# A minibinder against a betaproteobacterial octanoyltransferase

The target is an octanoyltransferase from Betaproteobacteria, possibly one domain of the full protein.

Target sequence: MFSISISSTYSNLQIIQRGLEPYIVSFNAMLLFNSNRTNYTIDQLWFVEHFPVYTLGLKSNFSHILISKKLNNIPIIRTDRGGEVTYHGPGQAIIYLLIDLRRRYSDNIKIYIKKLVENIEEAVILTMSQYNINCKRKKNAPGVYIANGPFSGAKIASIGLKISAKGYVYHGVSINVSMDLEPFNNINPCGYPGLVIVDMKKLGINTTISKVQHLFIKNFFI

The site combines a helical stretch, from I24 to N36, with a strand and adjoining loops, from P75 to D80. The binder is a helical miniprotein of 66 residues.

Starting binder: MSEEAKKLLQARIDLFADGPKDEDLEKRKELLQKVRDYIKENPGEDNESMEILAENVEGYIKRAEQ

Folding the sequences together gives this model.
């Protein structure tokens, strides 16, 4: 069933509440939105949660999933987003960004992609700090990582974007709030396989996807 | 994206809106064939989205038939 749309403006962005839905529905809807949008279409952020799914980004292939482990009937979906393999499931706050970068910035699209990623990382860092969770970036590794303590270096948020030839952004960010983290043990992203994944619940924080998504938008500047 | 490609994406959304159903397997096979025909008939277009659509639908069909 379709989500109820809540229209609000943060820096001329419309917030769309989609709720819990299959990944494929969101993915194809993003393609359709960008295919149908015009210069007058208001940019959107989609608040989403997914049933369990592994997604393959452009830097990954099926070998990045550990074949010797039973996947518990979790589907594997190839995508066109940036990045490597990841997992989405209940308790993960997802924000998809449907933004026309050319309309918001001048003609140097490559610089503005990098700035957008940095702004997403900053919004997550600010959101986590409001829960007293200190986070950091890593050079050349988009995402947000725990800065100190026993979980230092663990990843709490993942970022993967795609930009169409017309400058239309899609995909987005996932923030681990309160989820079953075991499915992350079945993937081996390109690079070193020792990446630790954490959620806010493991850090002693009890909150909701909705609260995290709304704090994110308050901290997101574009 | 052409209007035909948009219809193929919408057809996929419609098949998956309430989750996959076993009785929908033949509809998914029909969709796969339509997507493959589209790619074949439109070789000069940027078919990345249609190629990904076909790959994902084919993967579902193969898992459902196991």
């Amino acid at each position: 069933m379709f989500s109820i749309s809540i229209s609000s403006t943060y820096s001329n962005l419309q917030i769309i509440q989609r709720g819990l839905e299959p990944y494929i529905v969101s993915f194809n809807a993003m393609l359709l939105f960008n295919s149908n949008r015009t210069n007058y279409t208001i940019d959107q952020l989609w608040f989403v949660e997914h049933f369990p799914v592994y997604t393959l980004g452009l830097k990954s292939n099926f070998s990045h999933i550990l074949i010797s482990k039973k996947l518990n009937n979790i589907p594997i979906i190839r995508t066109d987003r940036g990045g490597e393999v990841t997992y989405h499931g209940p308790g993960q706050a997802i924000i998809y960004l449907l933004i026309d970068l050319r309309r918001r910035y001048s003609d140097n699209i490559k610089i503005y992609i990098k700035k957008l990623v940095e702004n997403i990382e900053e919004a997550v860092i600010l959101t986590m700090s409001q829960y007293n969770i200190n986070c950091k970036r890593k050079k050349n590794a988009p995402g947000v990582y725990i800065a100190n303590g026993p979980f230092s270096g663990a990843k709490i948020a993942s970022i993967g974007l795609k930009i169409s030839a017309k400058g239309y952004v899609y995909h987005g960010v996932s923030i681990n709030v309160s989820m079953d983290l075991e499915p992350f043990n079945n993937i081996n992203p390109c690079g070193y396989p020792g990446l630790v994944i954490v959620d806010m619940k493991k850090l002693g924080i009890n909150t909701t996807i909705s609260k995290v998504q709304h704090l994110f938008i308050k901290n997101f500047f574009i | 994206m052409s209007e035909e490609a948009k219809k193929l994406l919408q057809a996929r959304i419609d098949l998956f809106a309430d989750g996959p159903k076993d009785e929908d397997l033949e509809k998914r096979k029909e969709l796969l064939q339509k997507v493959r025909d589209y790619i074949k008939e439109n070789p000069g277009e940027d078919n990345e989205s249609m190629e990904i659509l076909a790959e994902n639908v084919e993967g579902y069909i193969k898992r459902a038939e196991q």

Every structure and outcome here is a computer prediction, not a laboratory measurement. Each candidate carries one or more swaps in the binder and is compared with the current lead. At first that is the starting design, which cannot be placed on the target with confidence.

## Binder helices 1 and 3

The first candidate carries I52F, in helix 3, and the change is predicted to hurt binding. Phenylalanine is bulkier and flatter than isoleucine, but neither version has a reliable placement, so contacts cannot explain the loss. The lead keeps I52.

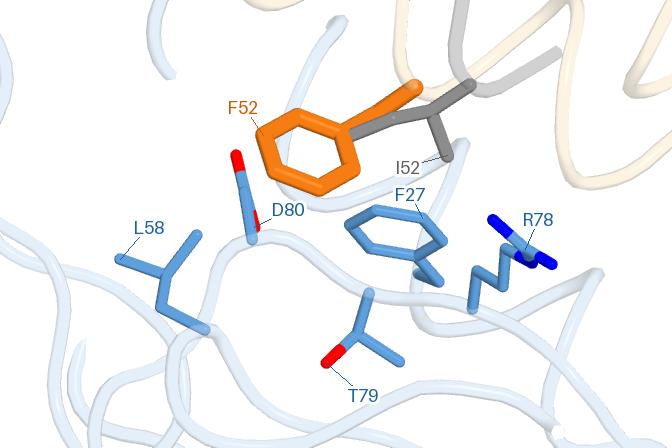
The I52F swap near target F27, R78 and D80, with the old side chain in gray, the new one in orange and target residues in blue. Here and below, any dashes link polar atoms that lie close in one sampled model; a bond that most other predictions lack is treated as absent in the text.

Once L9I, I13N, D18Q and E55S are in the sequence, predicted affinity is lower. The set removes two negative charges and makes a hydrophobic position on helix 1 polar. Placement remains uncertain and no single swap can be blamed, so all four are dropped.

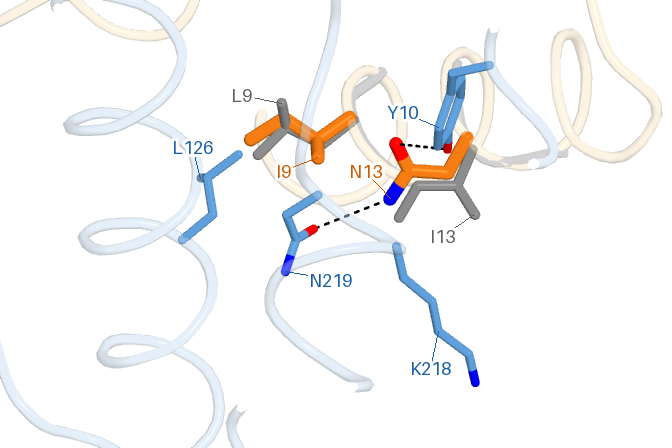
I13N and L9I near target Y10, L126, K218 and N219, with the old binder laid onto the new pose.

Against the target, K6E makes for a worse binder in the prediction. It reverses a charge on helix 1, but there is no dependable interface before or after from which to read a cause. K6 stays.

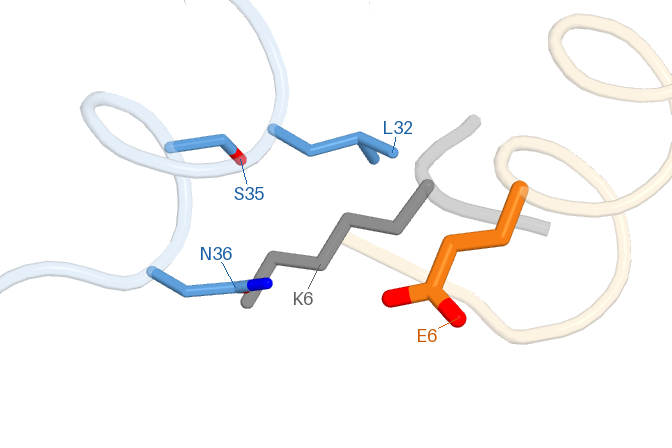
The K6E swap beside target L32, S35 and N36.

## Binder helix 2

After R28Q, the binder shows a large predicted gain in affinity over the current lead. It now sits confidently on the target, yet its new Q28 makes no consistent contact there, so contacts at this position do not explain the gain. Replacing a long, positive side chain with a neutral one may act indirectly, through the binder's fold or overall charge. This candidate becomes the lead.

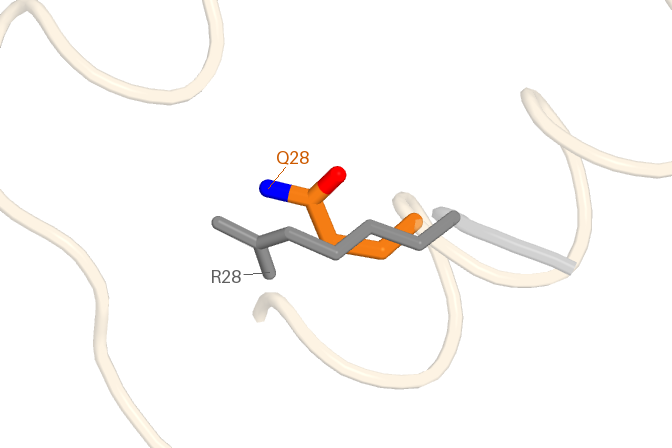
The R28Q swap, with no target residue close enough to be drawn.

## The target's helical face and neighboring strand

Together, Q10I, I52Y, E55Y and N56T are predicted to hurt binding badly, and the model can no longer place the binder. In the lead, Q10 rests against target L32, and I52 against target F27, R78 and D80. Binder E55 forms a salt bridge with target R78, while N56 lies against target I77 and hydrogen-bonds to the R78 backbone. Tyrosine cannot supply the charge for that bridge, and threonine may be too short for the hydrogen bond. The causes cannot be separated, and the set is discarded.

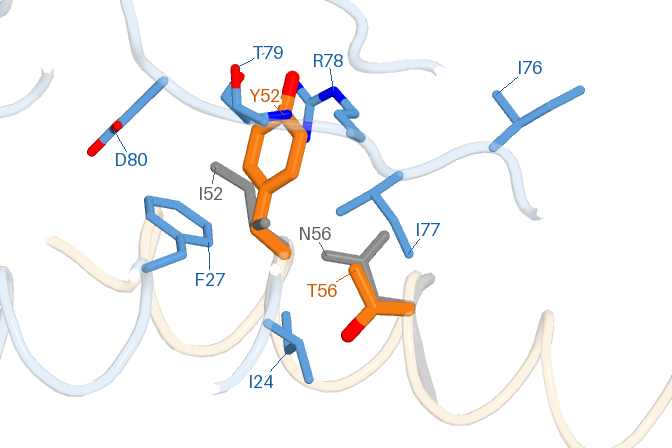
I52Y and N56T near target F27, I77, R78 and D80, with the variant laid onto the earlier design's pose.

Once K6Q, Q10M, I52S and N56E are in the sequence, expected affinity is far lower and placement is again unreliable. The lead's K6 runs along target L32 and S35 and hydrogen-bonds to N36. Besides changing that residue, this candidate strips most of the hydrophobic bulk from binder position 52 and puts a carboxylate, normally unable to donate a hydrogen bond, at 56. Any of these could contribute, and none is kept.

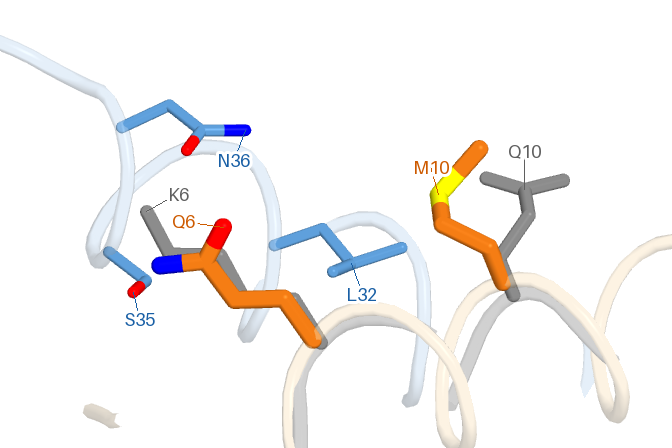
K6Q and Q10M near target L32, S35 and N36, with the variant laid onto the earlier design's pose.

K6H alone makes for a far worse binder in the model, with no trustworthy pose left. Lysine offers a flexible hydrocarbon stem to target L32 and a charged donor at its tip to target N36. Histidine is shorter, stiffer and mostly neutral, and probably cannot do both jobs. The lead keeps its lysine.

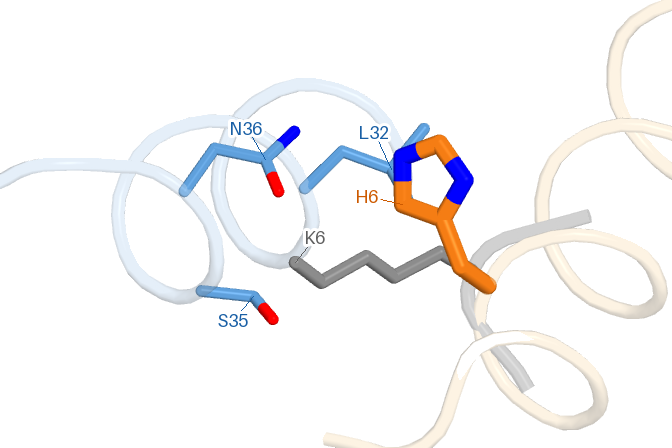
The K6H swap beside target L32, S35 and N36.

After A17L, predicted affinity is about level with the current lead. Binder A17 has no consistent partner, whereas leucine reaches target V25. The added hydrophobic contact brings no clear benefit, perhaps because it lies at the rim of the interface. A17 stays.

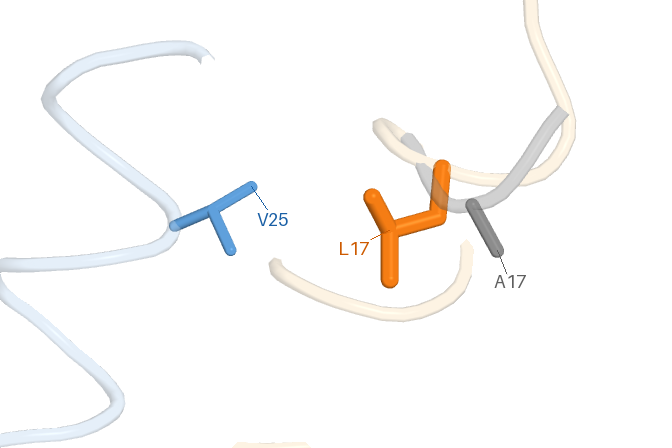
The A17L swap beside target V25.

The combination of K6E, I13Q, E55R and R63I is predicted to hurt binding severely, leaving the pose unresolved. The lead's I13 nestles against target V25, N28 and A29, a largely nonpolar patch that should suit glutamine less well. E55R would set a positive charge against target R78 in place of the salt bridge. The swaps also replace binder K6 and R63, the latter a neighbor of target P75. Blame cannot be apportioned, and the lead stands.

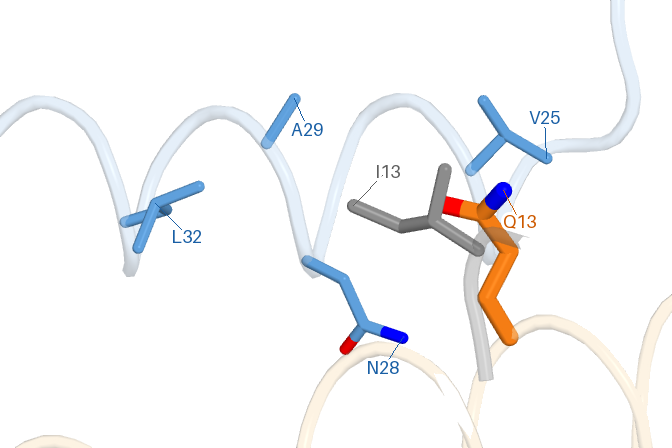
I13Q beside target V25, N28, A29 and L32.

Once L9M, Q10I, R12I and N56W are in the sequence, computed affinity is much lower and the binder has no settled position. In the lead, L9 lies against target N28, L31 and L32, and its backbone hydrogen-bonds to N28. Binder R12 leans on target I24. The set trades three polar residues for hydrophobic ones, including a tryptophan that may crowd the target strand where N56 fits. No swap is isolated, and all are dropped.

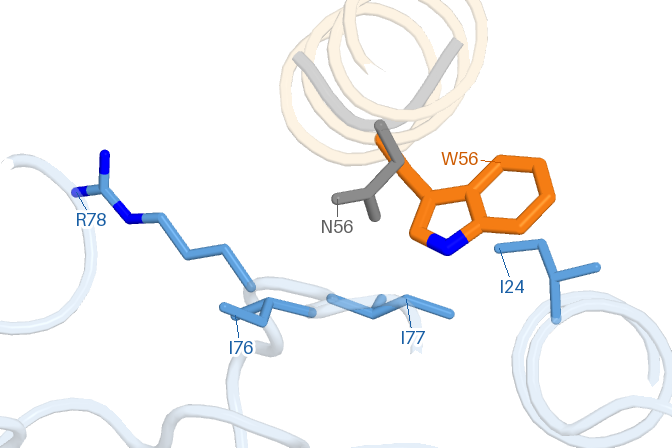
N56W beside target I24, I76, I77 and R78.

I13F, E48Q, N56Y and R63E together make for a far worse predicted binder, again without a reliable placement. The lead's E48 forms a salt bridge with target K162 but also sits near the like-charged target D80, so glutamine would remove both an attraction and a repulsion. The rings at binder positions 13 and 56 may be too large, and position 63 reverses charge. These remain possibilities, and the lead is unchanged.

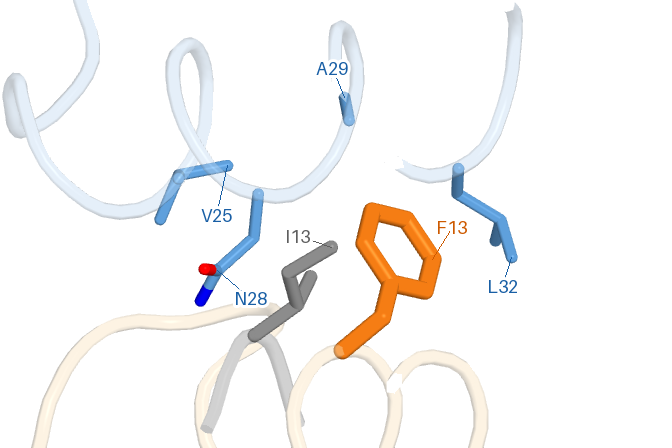
I13F beside target V25, N28, A29 and L32.

## Along the target helix, from I24 to N36

After Q10L, R12H, F16W and L53Q, the binder shows a predicted gain in affinity over the current lead. Binder positions 10 and 12 keep their partners, target L32 and I24 respectively. Where F16 meets target I24 and V25, the larger W16 meets I24 and I77, spanning helix and strand. L53 only grazes target N28, whereas Q53 hydrogen-bonds to it, a natural pairing of amides.

Elsewhere, binder I52 picks up target T79, and L9 loses its backbone hydrogen bond to target N28. The broader ring and the amide pairing are plausible contributors, but neither is tested alone. All four swaps are carried forward.

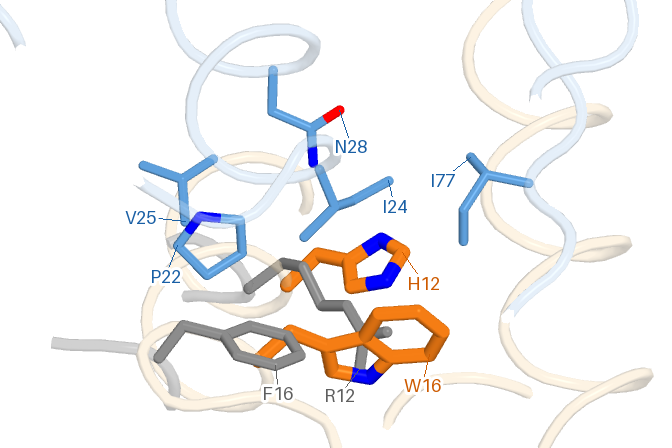
F16W and R12H near target P22, I24, V25, N28 and I77.

The K6Y change is predicted to hurt binding greatly. Tyrosine still rests on target L32, but the contact with S35 and the hydrogen bond to N36 disappear. Together with K6H, this suggests that a ring is no substitute for lysine's flexible reach and charged tip. K6 stays.

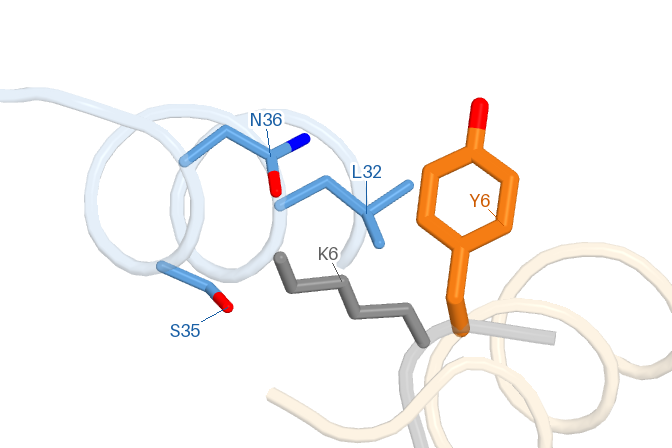
The K6Y swap beside target L32, S35 and N36.

Once K6Y, L10P, S49D and Q53F are in the sequence, expected affinity is far lower and the pose becomes uncertain. K6Y is already costly alone, and proline is likely to distort helix 1. Binder S49 lightly brushes target L31 and D80, so aspartate there risks repulsion from D80, while F53 cannot make the hydrogen bond to target N28. The set is discarded.

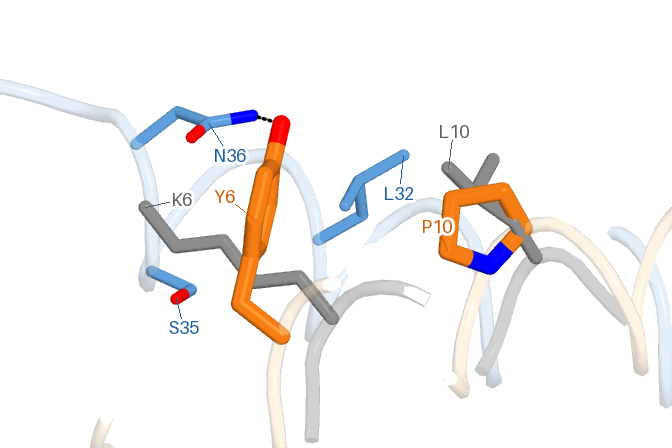
K6Y and L10P beside target L32, S35 and N36.

L10Q, which restores the starting residue, makes for a better binder in the prediction. Glutamine only skims target L32, where leucine rests against it. Binder L9 regains its backbone hydrogen bond to target N28, while W16 loses target I77 and I52 loses T79. A small shift in seating may explain the gain, though the mixed contact changes do not settle it. The swap is kept, and it suggests that the earlier four-swap gain comes from the other three.

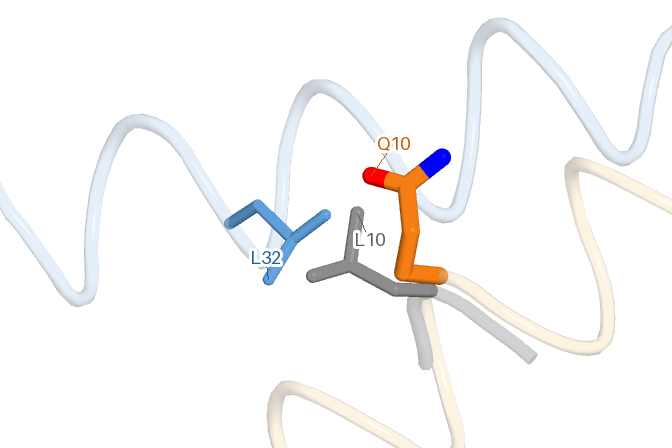
The L10Q swap beside target L32.

## The interface as a whole

That last candidate is the best overall. It carries R12H, F16W, R28Q and L53Q, has a confidently modelled interface, and is predicted to bind far better than the start.

Final binder: MSEEAKKLLQAHIDLWADGPKDEDLEKQKELLQKVRDYIKENPGEDNESMEIQAENVEGYIKRAEQ

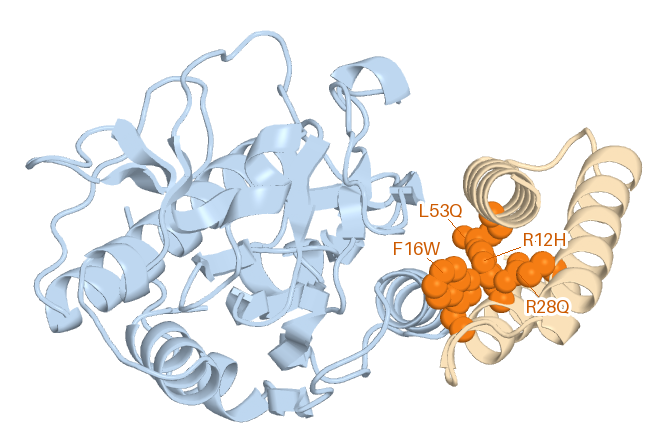
The final complex, with the target in pale blue, the binder in pale orange and side chains that differ from the start as orange spheres.

On binder helix 1, the predictions most clearly favor lysine at position 6, reaching along target L32 and S35 to hydrogen-bond with N36. The favored design places aliphatic L9 and I13 against the target helix from V25 to L32, with H12 on target I24 and W16 on P22 and I24. In that setting, glutamine is preferred to leucine at binder position 10.

On helix 3, it pairs acidic E48 and E55 with target K162 and R78, and sets hydrophobic I52 against target F27 and D80. The amides Q53 and N56 hydrogen-bond to target N28 and the R78 backbone, respectively. Support for most of these choices comes from contacts and grouped swaps, so it is less direct than for K6. Away from the interface, glutamine is strongly favored over arginine at binder position 28.

The predictions argue against rings or a negative charge at binder position 6 and, more tentatively, against aromatics at 52, replacing N56 or removing the charge of E55. Extra hydrophobic contact is not rewarded at positions 10 or 17. What they favor is a nonpolar patch on the target helix, supported by well-placed hydrogen bonds and salt bridges.